# Designing a minibinder against 2-amino-3-carboxymuconate-6-semialdehyde decarboxylase

A helix tyrosine offers its broad aromatic ring to a binder at this site on 2-amino-3-carboxymuconate-6-semialdehyde decarboxylase, close to an open strand edge. The structures here are computed, and each mutation's effect is inferred from a model's assessment of the interface, with nothing measured.

Target sequence: MKVDIHNHILPKEWPNLKERYGYGGWVQLQHCCAGKANMMKDDSLFRVIDEKCWSPEARIKDMDKTGVTVQALSTVPVMFSYWAKPEDTLDLSQIVNNDLANTVKRHPDRFVAMGTLPMQAPELAVKEMKRCKNELGFTSFQIGSHVNTWNLNESELDPIYEFCNCQQRN

Starting binder, 75 residues: QSYQVVIVVRSEDDDDLFLIVIEDDDDDDDEDEDDEDILNMLQERGQDIVDVLQNLAKKSGRKITVEVFINEVDN

Predicted complex (target, then binder):
């Protein structure tokens, strides 16, 4: 059995975040013909992506060709959104984590999920960690190398790490 | 060339696993950093978390095992 832990996936679609939250800086997809999409950051093209970046089924075809049995899936780092208002980052994290959970539910033998968290707001991050563990079954999380101006040893982050140590059960 | 730091936290009391994966943030990727500089930065960030986890576990009296892996990913 071969497990790969460095794999990024996006939801096929999500709400227009500028409209939802009232300010720019967010990433959106513009789907095109021929199985491609533009990742847009406001009016700027960030990257062109293909179907494997949002389609679990297209991804499985590649996994089969390369002998990978299980992938650990996480969102792309540009979606971490630590720069945004904490409640909006939490809301986006929930959208992303729900989509990851649905992907695992559709293909439980092929995927495991790594959740994303609003790390700039430790209380909200712990709340989302609890939801991911207790409702979605996640035990893995992906974080950036820093959180805005915080290094990862910032004492404000201690509640997040305390949750990992205690590994609470329901 | 991409790198991750994978931190595995295992509680010795209840046999649970928890993974934290640190990935380079694209906002930090400025121009002239080479792979060696990125790897060193990620190792320091990983050690920062390990130190915090061990200190918090000691303070609470919990027994944990922390393992750190550097995953080099060709992309």
């Amino acid at each position: 059995m071969k497990v790969d832990i460095h794999n990024h996936i996006l939801p096929k679609e999500w709400p227009n975040l500028k409209e939802r939250y009232g300010y720019g800086g967010w990433v959106q997809l513009q789907h095109c013909c021929a199985g491609k999409a533009n990742m847009m950051k406001d009016d700027s093209l960030f990257r062109v992506i293909d179907e494997k970046c949002w389609s679990p089924e297209a991804r499985i075809k590649d996994m089969d060709k390369t002998g990978v049995t299980v992938q650990a899936l996480s969102t792309v780092p540009v979606m971490f959104s630590y720069w945004a208002k904490p409640e909006d980052t939490l809301d986006l994290s929930q959208i992303v984590n729900n989509d990851l959970a649905n992907t695992v539910k559709r293909h439980p033998d092929r995927f495991v999920a790594m959740g994303t968290l609003p790390m700039q707001a430790p209380e909200l991050a712990v709340k989302e960690m609890k939801r991911c563990k207790n409702e979605l079954g996640f035990t893995s999380f992906q974080i950036g190398s820093h959180v805005n101006t915080w290094n990862l040893n910032e004492s404000e982050l201690d509640p997040i790490y305390e949750f990992c140590n205690c590994q609470q059960r329901n | 060339q991409s790198y991750q730091v994978v931190i595995v936290v295992r509680s010795e009391d209840d046999d649970d696993l928890f993974l934290i994966v640190i990935e380079d943030d694209d906002d930090d990727d400025d121009e002239d950093e080479d792979d060696e500089d990125i790897l060193n930065m990620l190792q320091e960030r990983g050690q920062d978390i390990v130190d915090v986890l061990q200190n918090l576990a000691k303070k609470s009296g919990r027994k944990i095992t922390v393992e750190v892996f550097i995953n080099e990913v060709d992309n």

The binder's second strand pairs with target residues T139 to S145, while its helix lies against that tyrosine, Y161. Each trial mutates the baseline, meaning the best design so far, and is compared with it.

## The helix and the paired strand

What does I49V do, where the binder's helix rests on target L152 and Y161? The predicted effect is positive, and V49 joins the baseline. Valine reaches both residues with one carbon fewer. It may fit more comfortably, though the unchanged contacts do not show why.

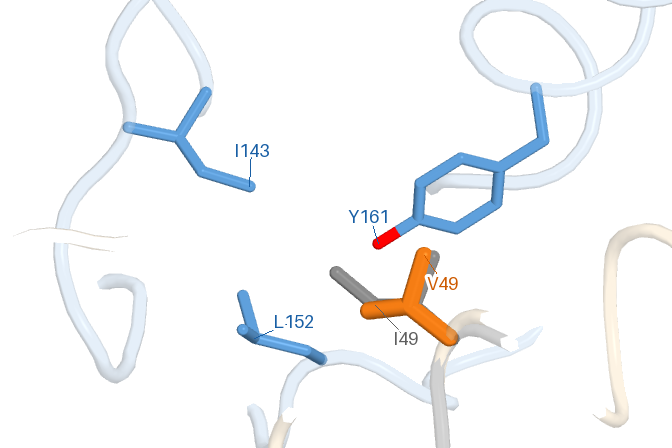
I49V near target I143, L152 and Y161, with the old side chain gray, the new one orange and target residues blue. These views use one predicted model apiece and draw its polar contacts as dashes; some don't hold up in repeat predictions, and the text doesn't count them.

Binder F18, on the paired strand, touches target M129, F141, F163 and C164; how does F18I fare? It outperforms the baseline in silico and is kept. Isoleucine gives up M129 but holds the other three. Its branched side chain favors strands and probably suits this hydrophobic patch without needing a ring's bulk.

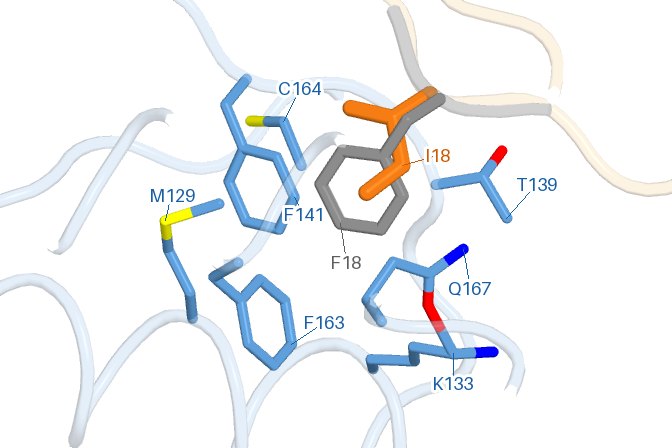
F18I beside target M129, F141, F163 and C164.

Next door, binder L17 only grazes target T139, so what follows from L17Y? The predicted effect is neutral, and leucine stays. Tyrosine makes fuller contact with T139, but that apparently adds little.

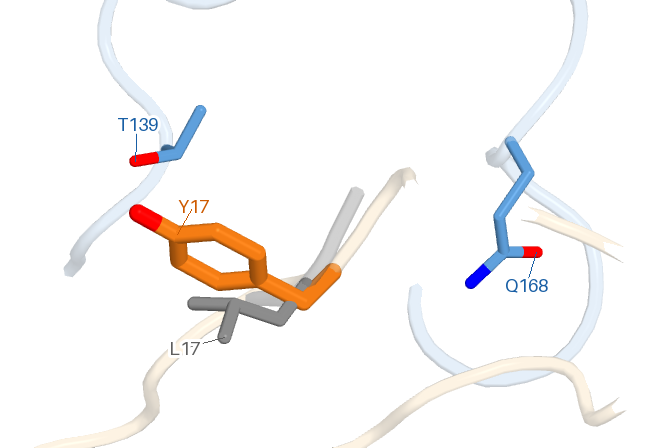
L17Y with target T139 and Q168.

## Where the two helices meet

What happens with L56M, at a binder leucine lying against target D158, Y161 and E162? The design underperforms in silico and is set aside. Methionine meets the same three residues, so contacts alone give no explanation. Its more flexible chain may fit less snugly.

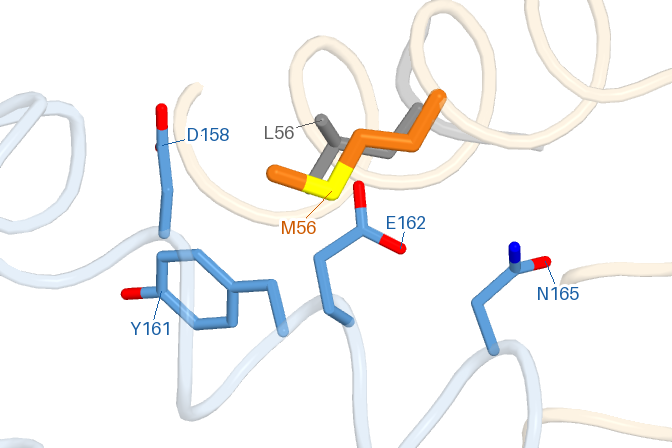
L56M among target D158, Y161, E162 and N165.

How about D14G/L56F, which changes that leucine along with a binder loop residue that has no lasting target contact? The predicted effect is strongly negative, and neither mutation is kept. G14 also stays clear of the target, while F56 adds N165. Binder I18 loses target F163, and hydrogen bonds vanish from binder E23 to target Q142 and from binder L53 to target N165. The ring may crowd the helices, but glycine's flexibility could also contribute.

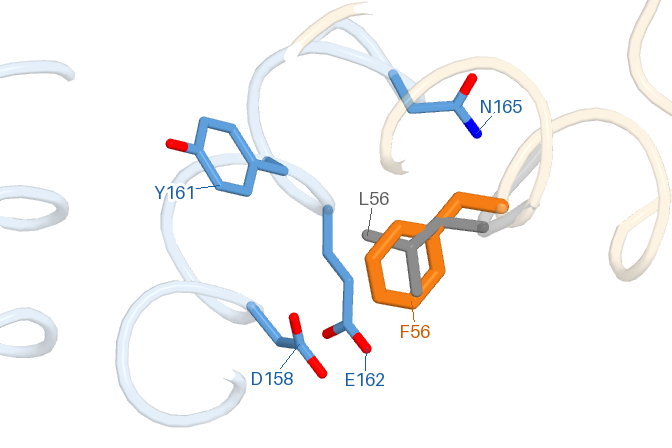
L56F, one of the two mutations, with target D158, Y161, E162 and N165.

Binder M41 brushes target S145, while binder L53 leans on target Y161 and hydrogen-bonds through its backbone to N165; what comes of M41I/L53Q? The pair underperforms badly in silico and is discarded. The model can no longer place the binder reliably, and this trial alone cannot separate the two mutations.

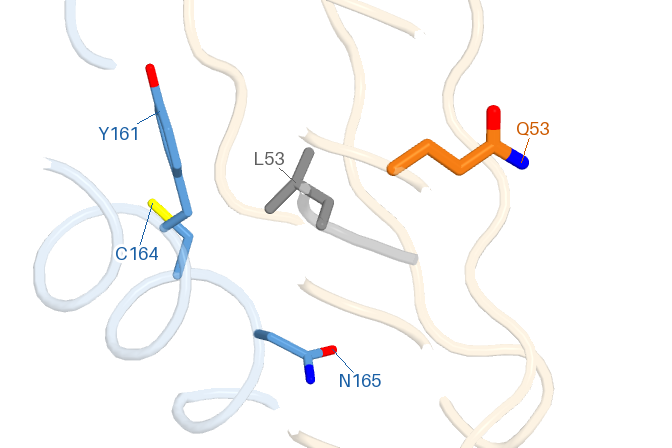
L53Q, one of the two mutations, near target Y161, C164 and N165.

What does L53A do to that same pairing with target Y161 and N165? Its predicted effect is strongly negative, so L53 remains. The backbone hydrogen bond survives, but alanine no longer reaches Y161, suggesting that nonpolar contact with the ring matters.

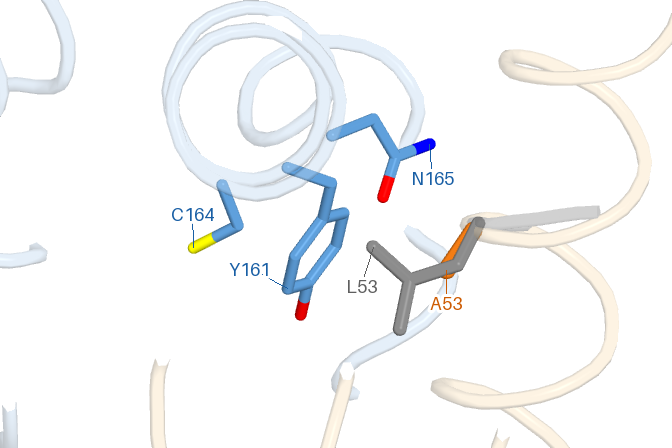
L53A with target Y161, C164 and N165.

And L53Q by itself, replacing the leucine against target Y161? This design falls far below the baseline in silico and is dropped. Again the binder's placement is uncertain, so L53Q can cause that without M41I. A polar amide is probably a poor substitute for leucine's hydrocarbon surface here.

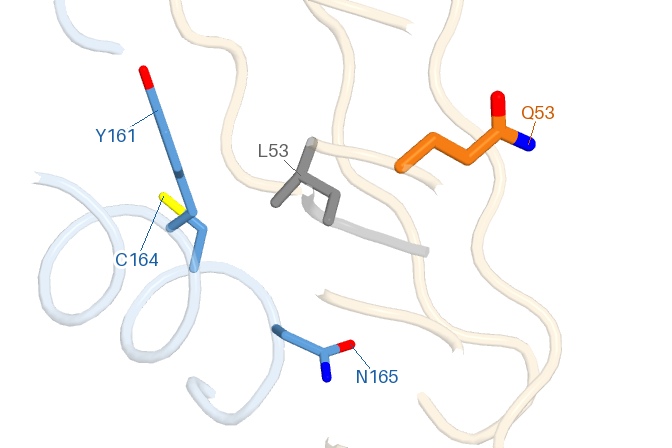
L53Q alone, beside target Y161, C164 and N165.

Where does L53M, a nonpolar exchange at the same Y161 contact, leave the design? It underperforms in silico, though less severely, and leucine is retained. Methionine preserves the ring contact and the backbone bond, but binder L56 loses Y161. Leucine's shape seems to count as well as its hydrophobicity.

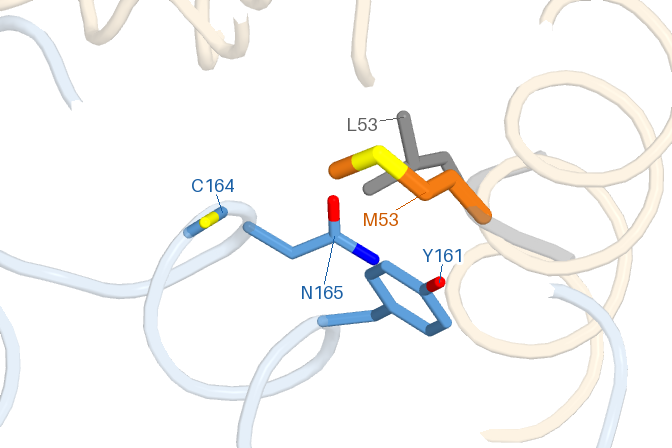
L53M next to target Y161, C164 and N165.

Returning to binder L56 and its target partners D158, Y161 and E162, what is the result of L56Y? The predicted effect is strongly negative, and the baseline stands. Tyrosine still touches both acids and gains a hydrogen bond to D158, but loses Y161. The new bond apparently cannot make up for an awkwardly bulky ring.

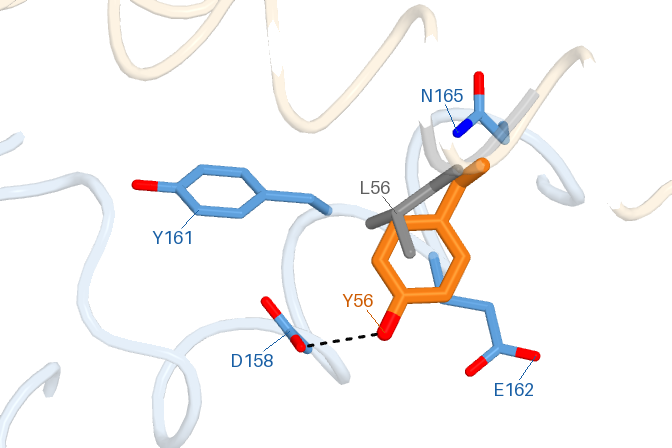
L56Y among target D158, Y161, E162 and N165.

## The strand edge

Binder I22 nestles against target I143, S145 and L152, so how does I22N compare? It is about level with the baseline in silico and is not adopted. The binder shifts, with N22 touching target Q142 and forming backbone hydrogen bonds with I143 and S145. Binder D14 and D15 gain bonds to target Q167, while binder I18 loses F163 and C164, and L19 loses its backbone bond to T139. The gains and losses may cancel.

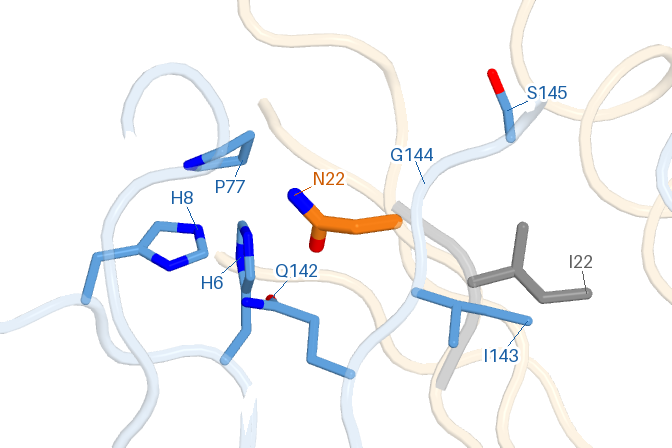
I22N near target Q142, I143, G144 and S145.

What about V21P, where the binder's valine touches target M114 and pairs its backbone with F141 and I143? It underperforms by a wide margin in silico, so valine stays. Those contacts disappear and the binder moves, leaving P21 against target L152. Proline has no backbone NH to donate, which likely breaks the strand pairing.

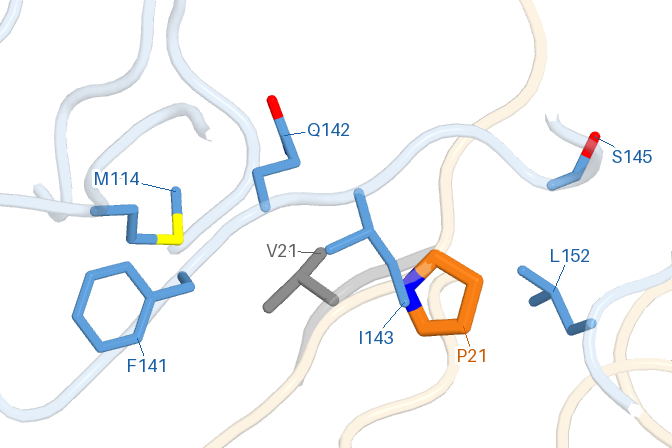
V21P with target M114, F141, I143 and L152.

## Around the target's helix and the ends of the paired strand

Binder A57 is only just within reach of target N165; what does A57T bring? The predicted effect is strongly negative, and alanine is kept. Threonine hydrogen-bonds to N165 and binder S11 gains target Q168. However, binder L53 loses its bond to N165, L56 loses D158 and I18 loses F163. The larger, branched side chain may push the helices out of alignment.

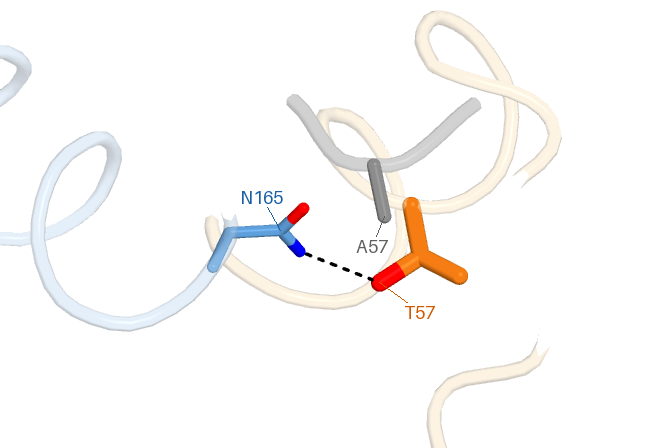
A57T beside target N165.

How does L19T/R62F fare, given that binder L19 touches target S140 and pairs with T139 and F141, while binder loop residue R62 touches target C166? The design outperforms the baseline in silico, and both mutations are carried forward. T19 keeps leucine's contacts and F62 adds target R169, although binder L56 slips off Y161. Threonine suits a strand beside a polar serine, and phenylalanine removes a positive charge near R169. Either could help, but neither is tested alone.

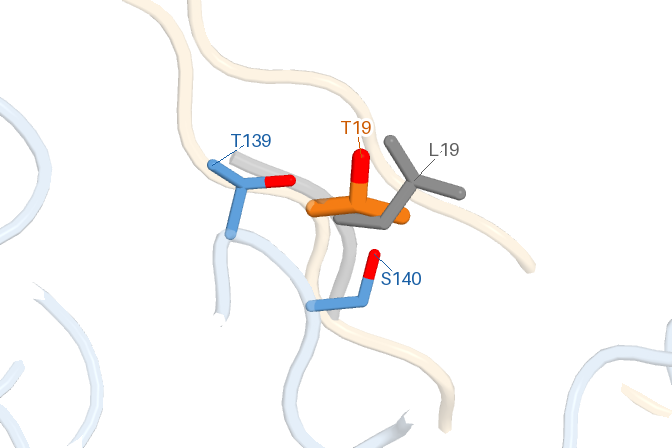
L19T, one of the two mutations, with target T139 and S140.

With binder L56 now touching target D158 and E162, what is the effect of L56A? The prediction is negative, so L56 stays. Alanine only skims target E162 and N165. Binder D16 gains a salt bridge to target R169 and I18 also reaches it, but F62 loses R169, D14 loses Q168 and I18 loses Q167. Alanine probably leaves too much space between the helices.

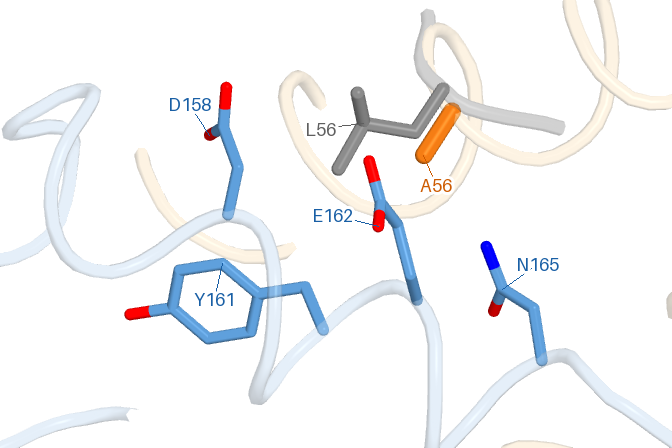
L56A among target D158, Y161, E162 and N165.

## What the target wants

The best design carries F18I/L19T/I49V/R62F. It far outperforms the start in silico, and its interface is predicted with confidence.

Final binder: QSYQVVIVVRSEDDDDLITIVIEDDDDDDDEDEDDEDILNMLQERGQDVVDVLQNLAKKSGFKITVEVFINEVDN

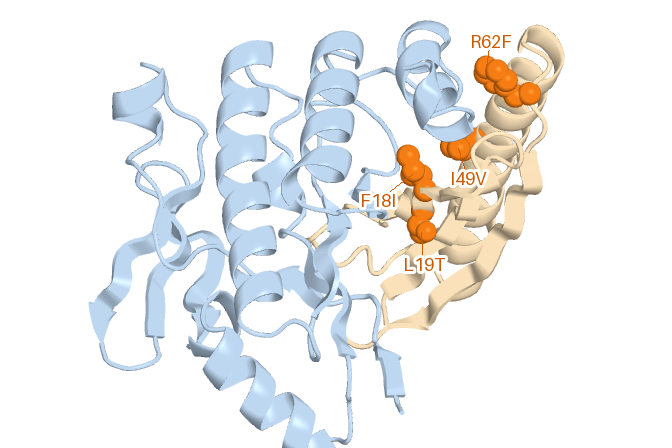
The final complex, with the target pale blue, the binder pale orange and side chains that differ from the start as orange spheres.

The predictions favor an unbroken strand pairing, with binder positions 19, 21 and 23 bonded to the backbone of target T139, F141, I143 and S145. Binder E23 adds hydrogen bonds to target H6, H8 and Q142, though it is never varied. Isoleucine is preferred to phenylalanine at 18, facing target F141, F163 and C164, while positions 17 and 22 each tolerate the one substitution tried.

Around target Y161, the predictions favor aliphatic side chains of the right size: binder I20, V49, V52 and L53 surround the ring, with L56 nearby against D158 and E162. Leucine beats every alternative tried at 53 and 56. Binder T19 and F62 are favored as a pair.

The changes predicted to be harmful are proline at binder position 21, a small or polar residue at 53, methionine at 53 or 56, alanine or tyrosine (and probably phenylalanine) at 56, and threonine at 57. On the helix, a new hydrogen bond appears to be a poor trade for a disturbed fit.